# Designing a nanobody against a DUF4183 protein

The target is a DUF4183 domain-containing protein from Bacillota, and the sequence used here may be a single domain of it. The binding site spans several strands with neighbouring loops and helical turns. It is rich in threonine and alanine and includes a pair of tyrosines and a glutamate. All structures and binding outcomes here are computational predictions, with no assay behind them.

Target sequence: MAIVKQFMGAERFIATIGDGTGTGATFTIPATAFTDDTGAAATAFPTAPAYYNLYLNGVLQTADTSTLTTTEVTIPDGDTLNPGVPVIIECVVN

Starting nanobody: QVQLVESGGGLVQAGGSLRLSCAASGRTISDYTVGWFRQAPGKERDIVAAINDDGDHTYYADSVKGRFTISRDNAKNTVYLQMNSLKPEDTAVYYCNAELPMKGNGPYYDSWGQGTQVTVSS

A model of the two together, with the target as the first chain:
Amino acid sequence: MAIVKQFMGAERFIATIGDGTGTGATFTIPATAFTDDTGAAATAFPTAPAYYNLYLNGVLQTADTSTLTTTEVTIPDGDTLNPGVPVIIECVVN
Amino acid sequence: QVQLVESGGGLVQAGGSLRLSCAASGRTISDYTVGWFRQAPGKERDIVAAINDDGDHTYYADSVKGRFTISRDNAKNTVYLQMNSLKPEDTAVYYCNAELPMKGNGPYYDSWGQGTQVTVSS
């Protein structure tokens, strides 16, 4: 009996806290501020990812600490972090 | 749950204008980020414009900046795309998408309309 592997891929995006705008609950970083896996500026995050991971300063964050749409990530209180902190979004797609 | 119906497409000469509407039903559109996407024959569906739930953040693809304007009217449960200075390369089926902000572990939720054809003749 053959087991069929499910296709899964990842798209990664990097920016910094300093690329964001707003304060508190409205702190957001637009997708266009991120650099994608080709080294180019991103245009949008993928639609319909299976899930995504957020890394702040290389540390994986729990799911309750951010939200994502195709055009921006929202990180409540992210404006309190050092502007140089790297922000990585990893979208896992099928 | 949310159902979307696009309207306002049609045939227009280059340099002309159209206004697309995305009317929502079943649920209020006020909680959703709404985007317009377009797909020309043989091409992938590309994002054109988007507006967040409060209306204070908008996004435009570089190819439409300065020509297209997205807006929302939550009282009418409708999102609009004003398309000015239309070019033949804007010819496509335009789709409206309503998505809820997603947490990292999901689930992802969105709804798509049926699409409306825009044809720009030279």

Residues are numbered sequentially along each chain, without an antibody numbering scheme.

In the starting model, the nanobody's CDR3 makes much of the interface. Its E99 hydrogen-bonds to target T70, P101 rests on target T67 and T69, and residues 102 to 108 extend across the site. CDR2 contributes H57 and Y59, while T33 in CDR1 and F37 in the framework touch target T69 and T47, respectively. Each design makes one change to the current lead, which is initially this starting nanobody.

## Design 1: M102V

M102V, in CDR3, is predicted to destabilize the complex severely. The methionine packs against target P49 and Y52, and its backbone hydrogen-bonds to that of target L68. With valine, the model finds no reliable binding arrangement. A short, branched side chain probably cannot reach the same surface.

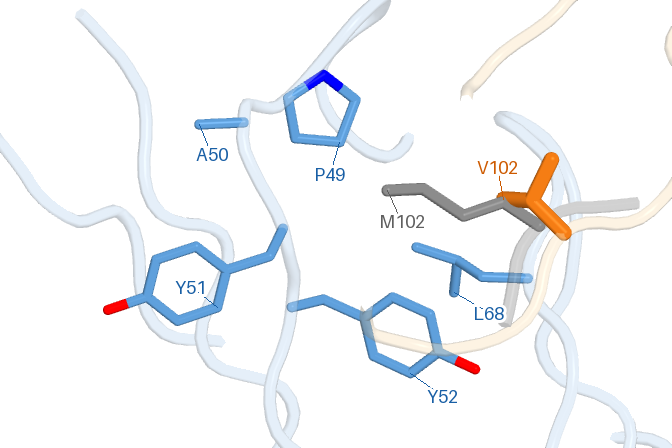
M102V beside target P49, Y52 and L68, with the old side chain in gray, the new one in orange and target residues in blue. The close-ups each come from a single predicted structure, whose polar contacts are dashed; a bond that most other predictions lack is treated as absent in the text.

## Design 2: Y108D

With Y108D in CDR3, the nanobody is predicted to bind far more weakly. The tyrosine lies against target A48 and P49, whereas the aspartate version cannot be placed with confidence. These nonpolar neighbours would offer a negative charge little compensation for leaving water.

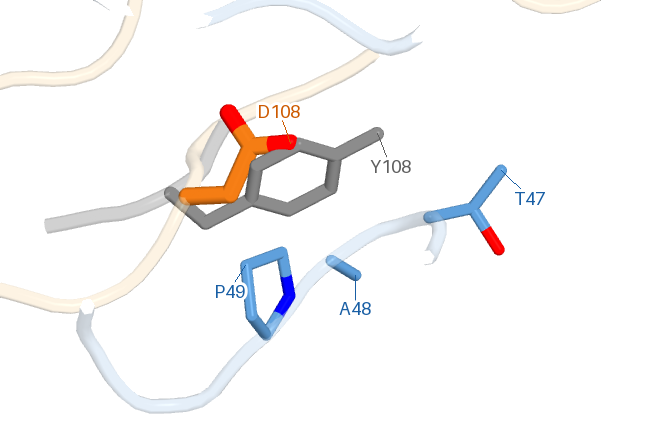
Y108D beside target T47, A48 and P49.

## Design 3: G104F

The CDR3 change G104F is predicted to destabilize the complex greatly. Glycine makes a backbone-to-backbone hydrogen bond with target Y52, and phenylalanine leaves the binding geometry uncertain. Such a close approach of two backbones may leave no room for a ring.

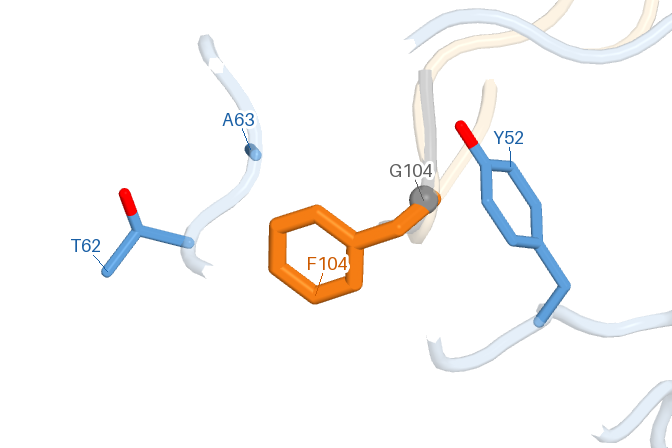
G104F near target Y52, T62 and A63.

## Design 4: G104V

G104V is predicted to weaken binding. Again, no dependable arrangement replaces the one in which glycine bonds to target Y52. Even a modest side chain may crowd this spot or restrict the loop's backbone.

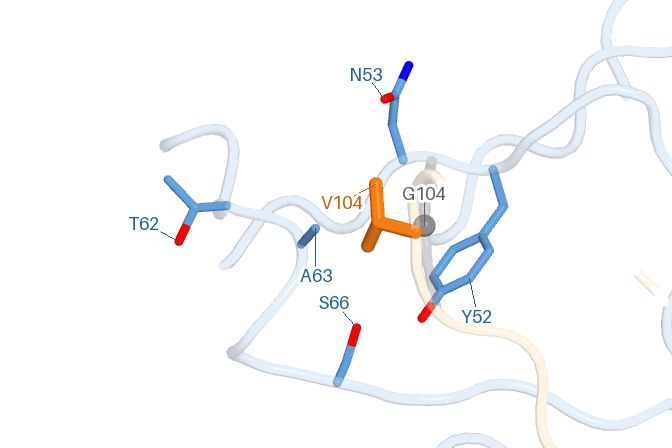
G104V near target Y52, A63 and S66.

## Design 5: Y59W

In CDR2, Y59W is predicted to destabilize the complex. Tyrosine packs against target T32 and T71, but the tryptophan version has no clearly defined position on the target. The larger ring system may be too bulky here.

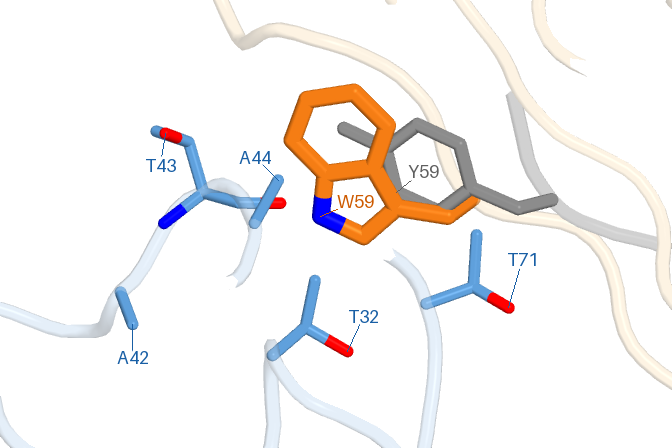
Y59W near target T32, T43 and T71.

## Design 6: H57R

The CDR2 change H57R is predicted to bind much more tightly, and this design becomes the current lead. Histidine touches target T28 and hydrogen-bonds to target E72. Arginine instead packs against E72 and forms a salt bridge with it. Replacing a mostly neutral ring with a long, positively charged side chain is a plausible way to gain from this glutamate.

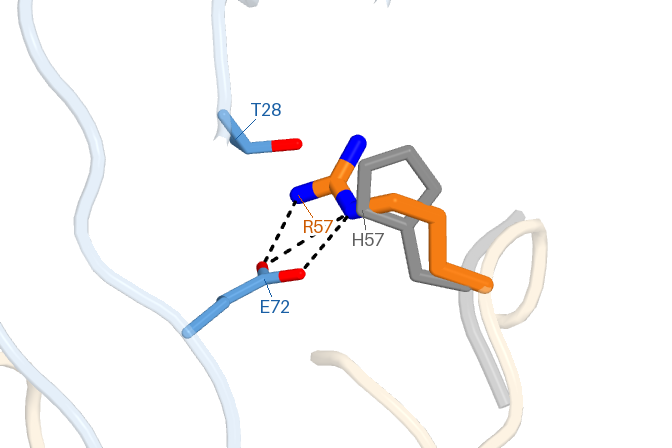
H57R beside target T28 and E72.

## Design 7: G104Y

Added to the H57R lead, G104Y is predicted to bind far more weakly. Glycine's backbone bond to target Y52 gives way to an unreliable model of the complex. As with phenylalanine, the ring probably does not fit.

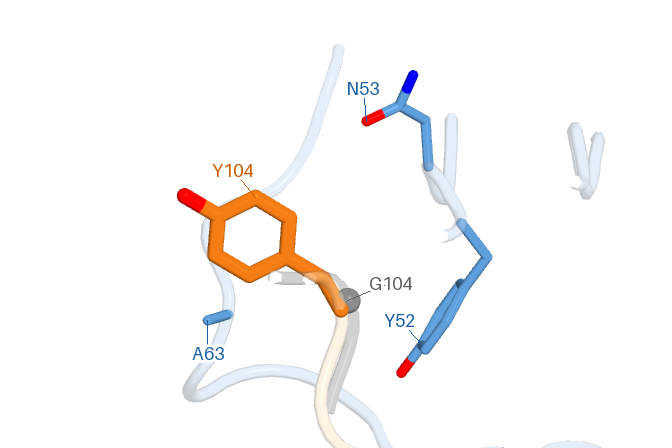
G104Y near target Y52, N53 and A63.

## Design 8: Y59T

Y59T is predicted to stabilize the complex and joins H57R in the current lead. Tyrosine's packing on target T71 is exchanged for a hydrogen bond from threonine to the backbone of target T43.

Other contacts shift too. Binder T33 packs on target T69 and binder N52 hydrogen-bonds to target E72, while binder I47 leaves target A44. Binder D53 also comes near E72, a potentially repulsive pairing. Taken with the tryptophan result, this suggests that a small polar residue lets CDR2 settle more favorably.

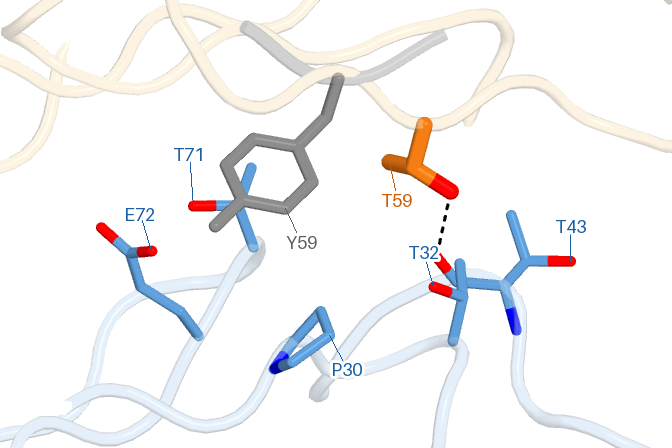
Y59T near target T32, T43, T71 and E72.

## Design 9: L100I

L100I, in CDR3, is predicted to weaken binding. Both leucine and isoleucine only graze target L68 and T69, so the contacts do not explain the loss. Branching closer to the backbone might alter the loop's shape.

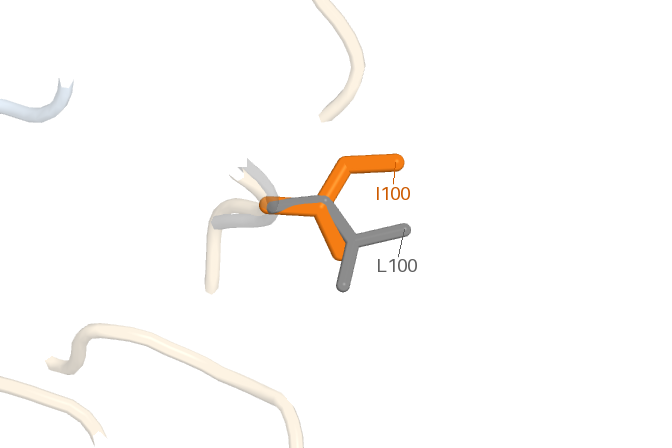
L100I, with no target residue close enough to be drawn.

## Design 10: G104V

On the lead carrying H57R and Y59T, G104V is predicted to destabilize the complex markedly. This time the model shows valine packing against target Y52 and A63, without glycine's backbone hydrogen bond to Y52. The added packing apparently cannot make up for that close backbone pairing.

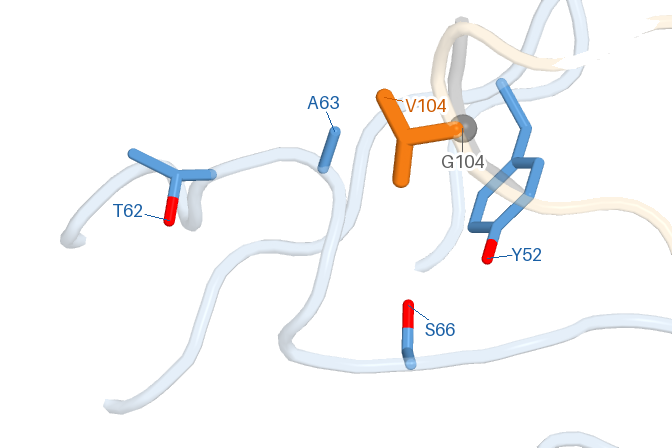
G104V beside target Y52, A63 and S66.

## Design 11: Y108A

With Y108A, the nanobody is predicted to bind more tightly, and the change is carried forward. In the preceding lead, tyrosine packs on target T47, A48 and P49 and hydrogen-bonds to the A48 backbone. Alanine keeps only the packing on A48. Meanwhile, binder M102 shifts its packing from target Y51 to L68.

The lost contacts cannot themselves explain the gain. A small, uncharged side chain may let CDR3 seat better without the cost that aspartate seems to bring.

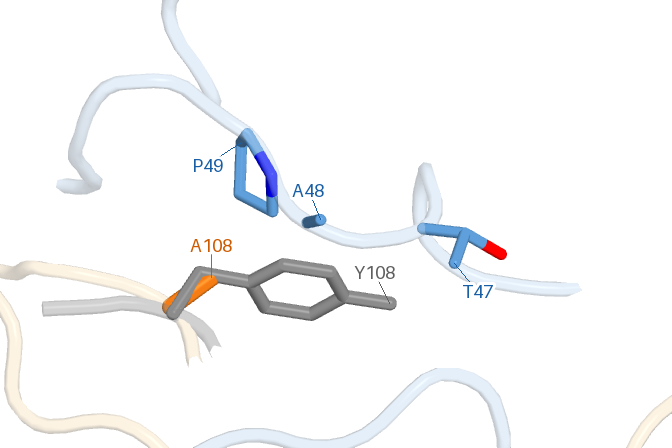
Y108A beside target T47, A48 and P49.

## Design 12: K103N

The CDR3 change K103N is predicted to destabilize the complex. Lysine only brushes target Y52, A63, S66 and T67, while asparagine packs on A63. Elsewhere, binder I47 and R57 gain packing on target T43 and E72, respectively, but binder F37 loses target T47. That loss or the removal of a positive charge could matter, though the contacts give no clear cause.

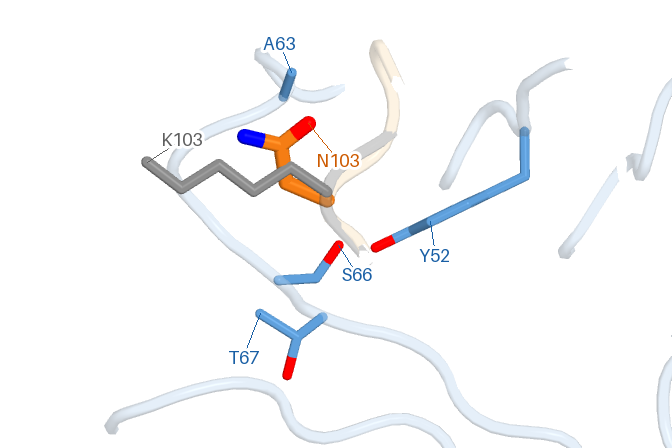
K103N near target Y52, A63, S66 and T67.

## Design 13: A108M

A108M is predicted to bind much more weakly. Methionine touches target A48 just as alanine does, and binder R57 gains packing on target E72, so no lost contact accounts for the result. The longer side chain finds no new partner and may hinder the seating of CDR3.

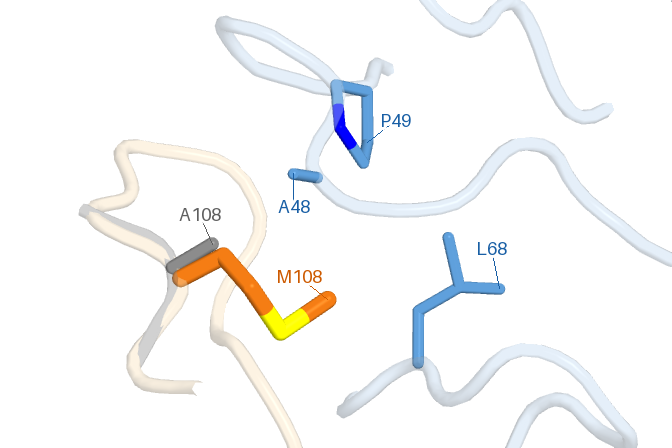
A108M near target A48, P49 and L68.

## Design 14: N105F

N105F, in CDR3, is predicted to destabilize the complex strongly. Asparagine rests on target A63, whereas phenylalanine lies against target Y51. Binder R57 gains packing on target E72, but binder M102 loses its packing on target L68. The ring may pull the loop away from a better fit.

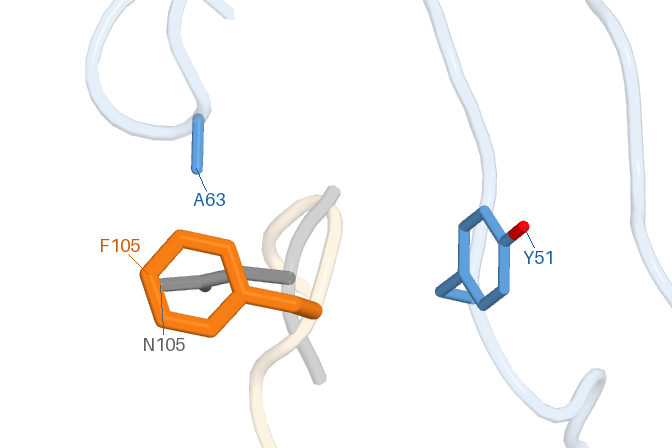
N105F near target Y51 and A63.

## Design 15: R57K

With R57K, binding is predicted to be weaker. Lysine retains the salt bridge to target E72 and the hydrogen bonds that arginine now makes to target T21 and T28, but loses the packing on target P30. New contacts from binder I47 to target T43 and A44 do not compensate, nor does the separation of binder D53 from E72. Charge alone seems insufficient, and arginine's broad, flat end group probably adds a useful fit.

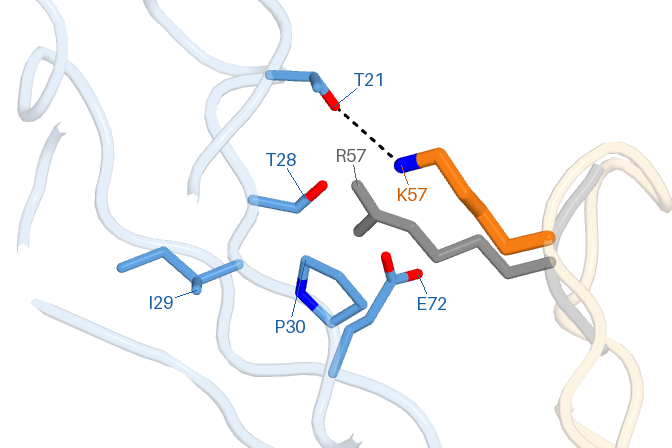
R57K beside target T21, T28, P30 and E72.

## Design 16: K103R

K103R is predicted to leave binding essentially unchanged, so the current lead keeps its lysine. Where lysine makes only glancing contact, arginine packs on target A63, D64 and T67 and hydrogen-bonds to the backbone of target D64 and S66. These additions bring no evident benefit. Since asparagine fares worse than either, length or positive charge may be what counts here.

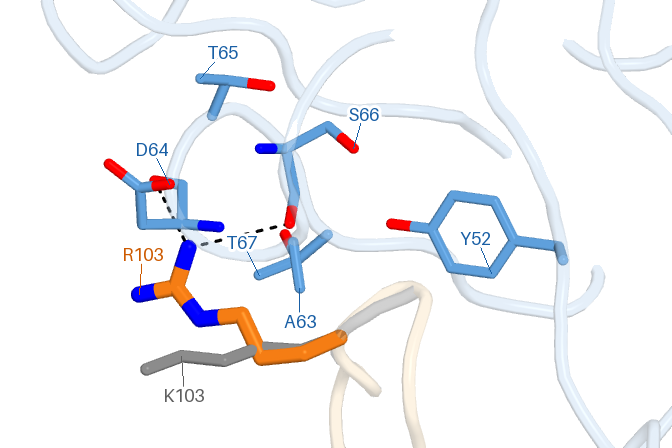
K103R near target A63, D64, S66 and T67.

## The resulting nanobody

The best design is design 11, which carries H57R, Y59T and Y108A. It is predicted to bind far more tightly than the starting nanobody, and its interface is modelled with confidence.

Final sequence: QVQLVESGGGLVQAGGSLRLSCAASGRTISDYTVGWFRQAPGKERDIVAAINDDGDRTTYADSVKGRFTISRDNAKNTVYLQMNSLKPEDTAVYYCNAELPMKGNGPAYDSWGQGTQVTVSS

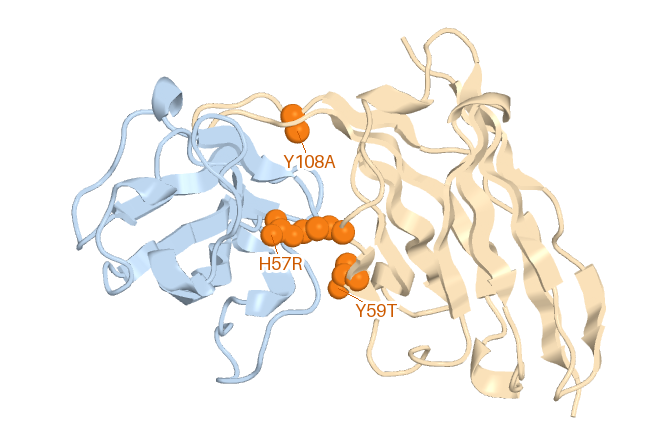
The whole final complex, with the target in pale blue, the nanobody in pale orange and the side chains changed by H57R, Y59T and Y108A as orange spheres.

## What this target wants from a binder

In CDR2, the predictions favor arginine at 57 over histidine or lysine. It pairs with target E72 while also engaging target T21, T28 and P30. At binder position 59, they favor a small polar threonine that can bond to the backbone of target T43 over a large aromatic residue.

In CDR3, they favor keeping the backbone close to target Y52 and L68, with a long, flexible methionine at 102 and glycine at 104. Binder position 108 does best with alanine against target A48, and 103 accepts either lysine or arginine. Binder E99, P101, T33, F37 and N52 also carry the modelled interface, but alternatives to them are untested.

The changes to avoid, on these predictions, are added side chains at 104, branching next to the backbone at 100 or 102, phenylalanine at 105, asparagine at 103, and aspartate or methionine at 108. Extra contacts alone are a poor guide to predicted binding on this surface.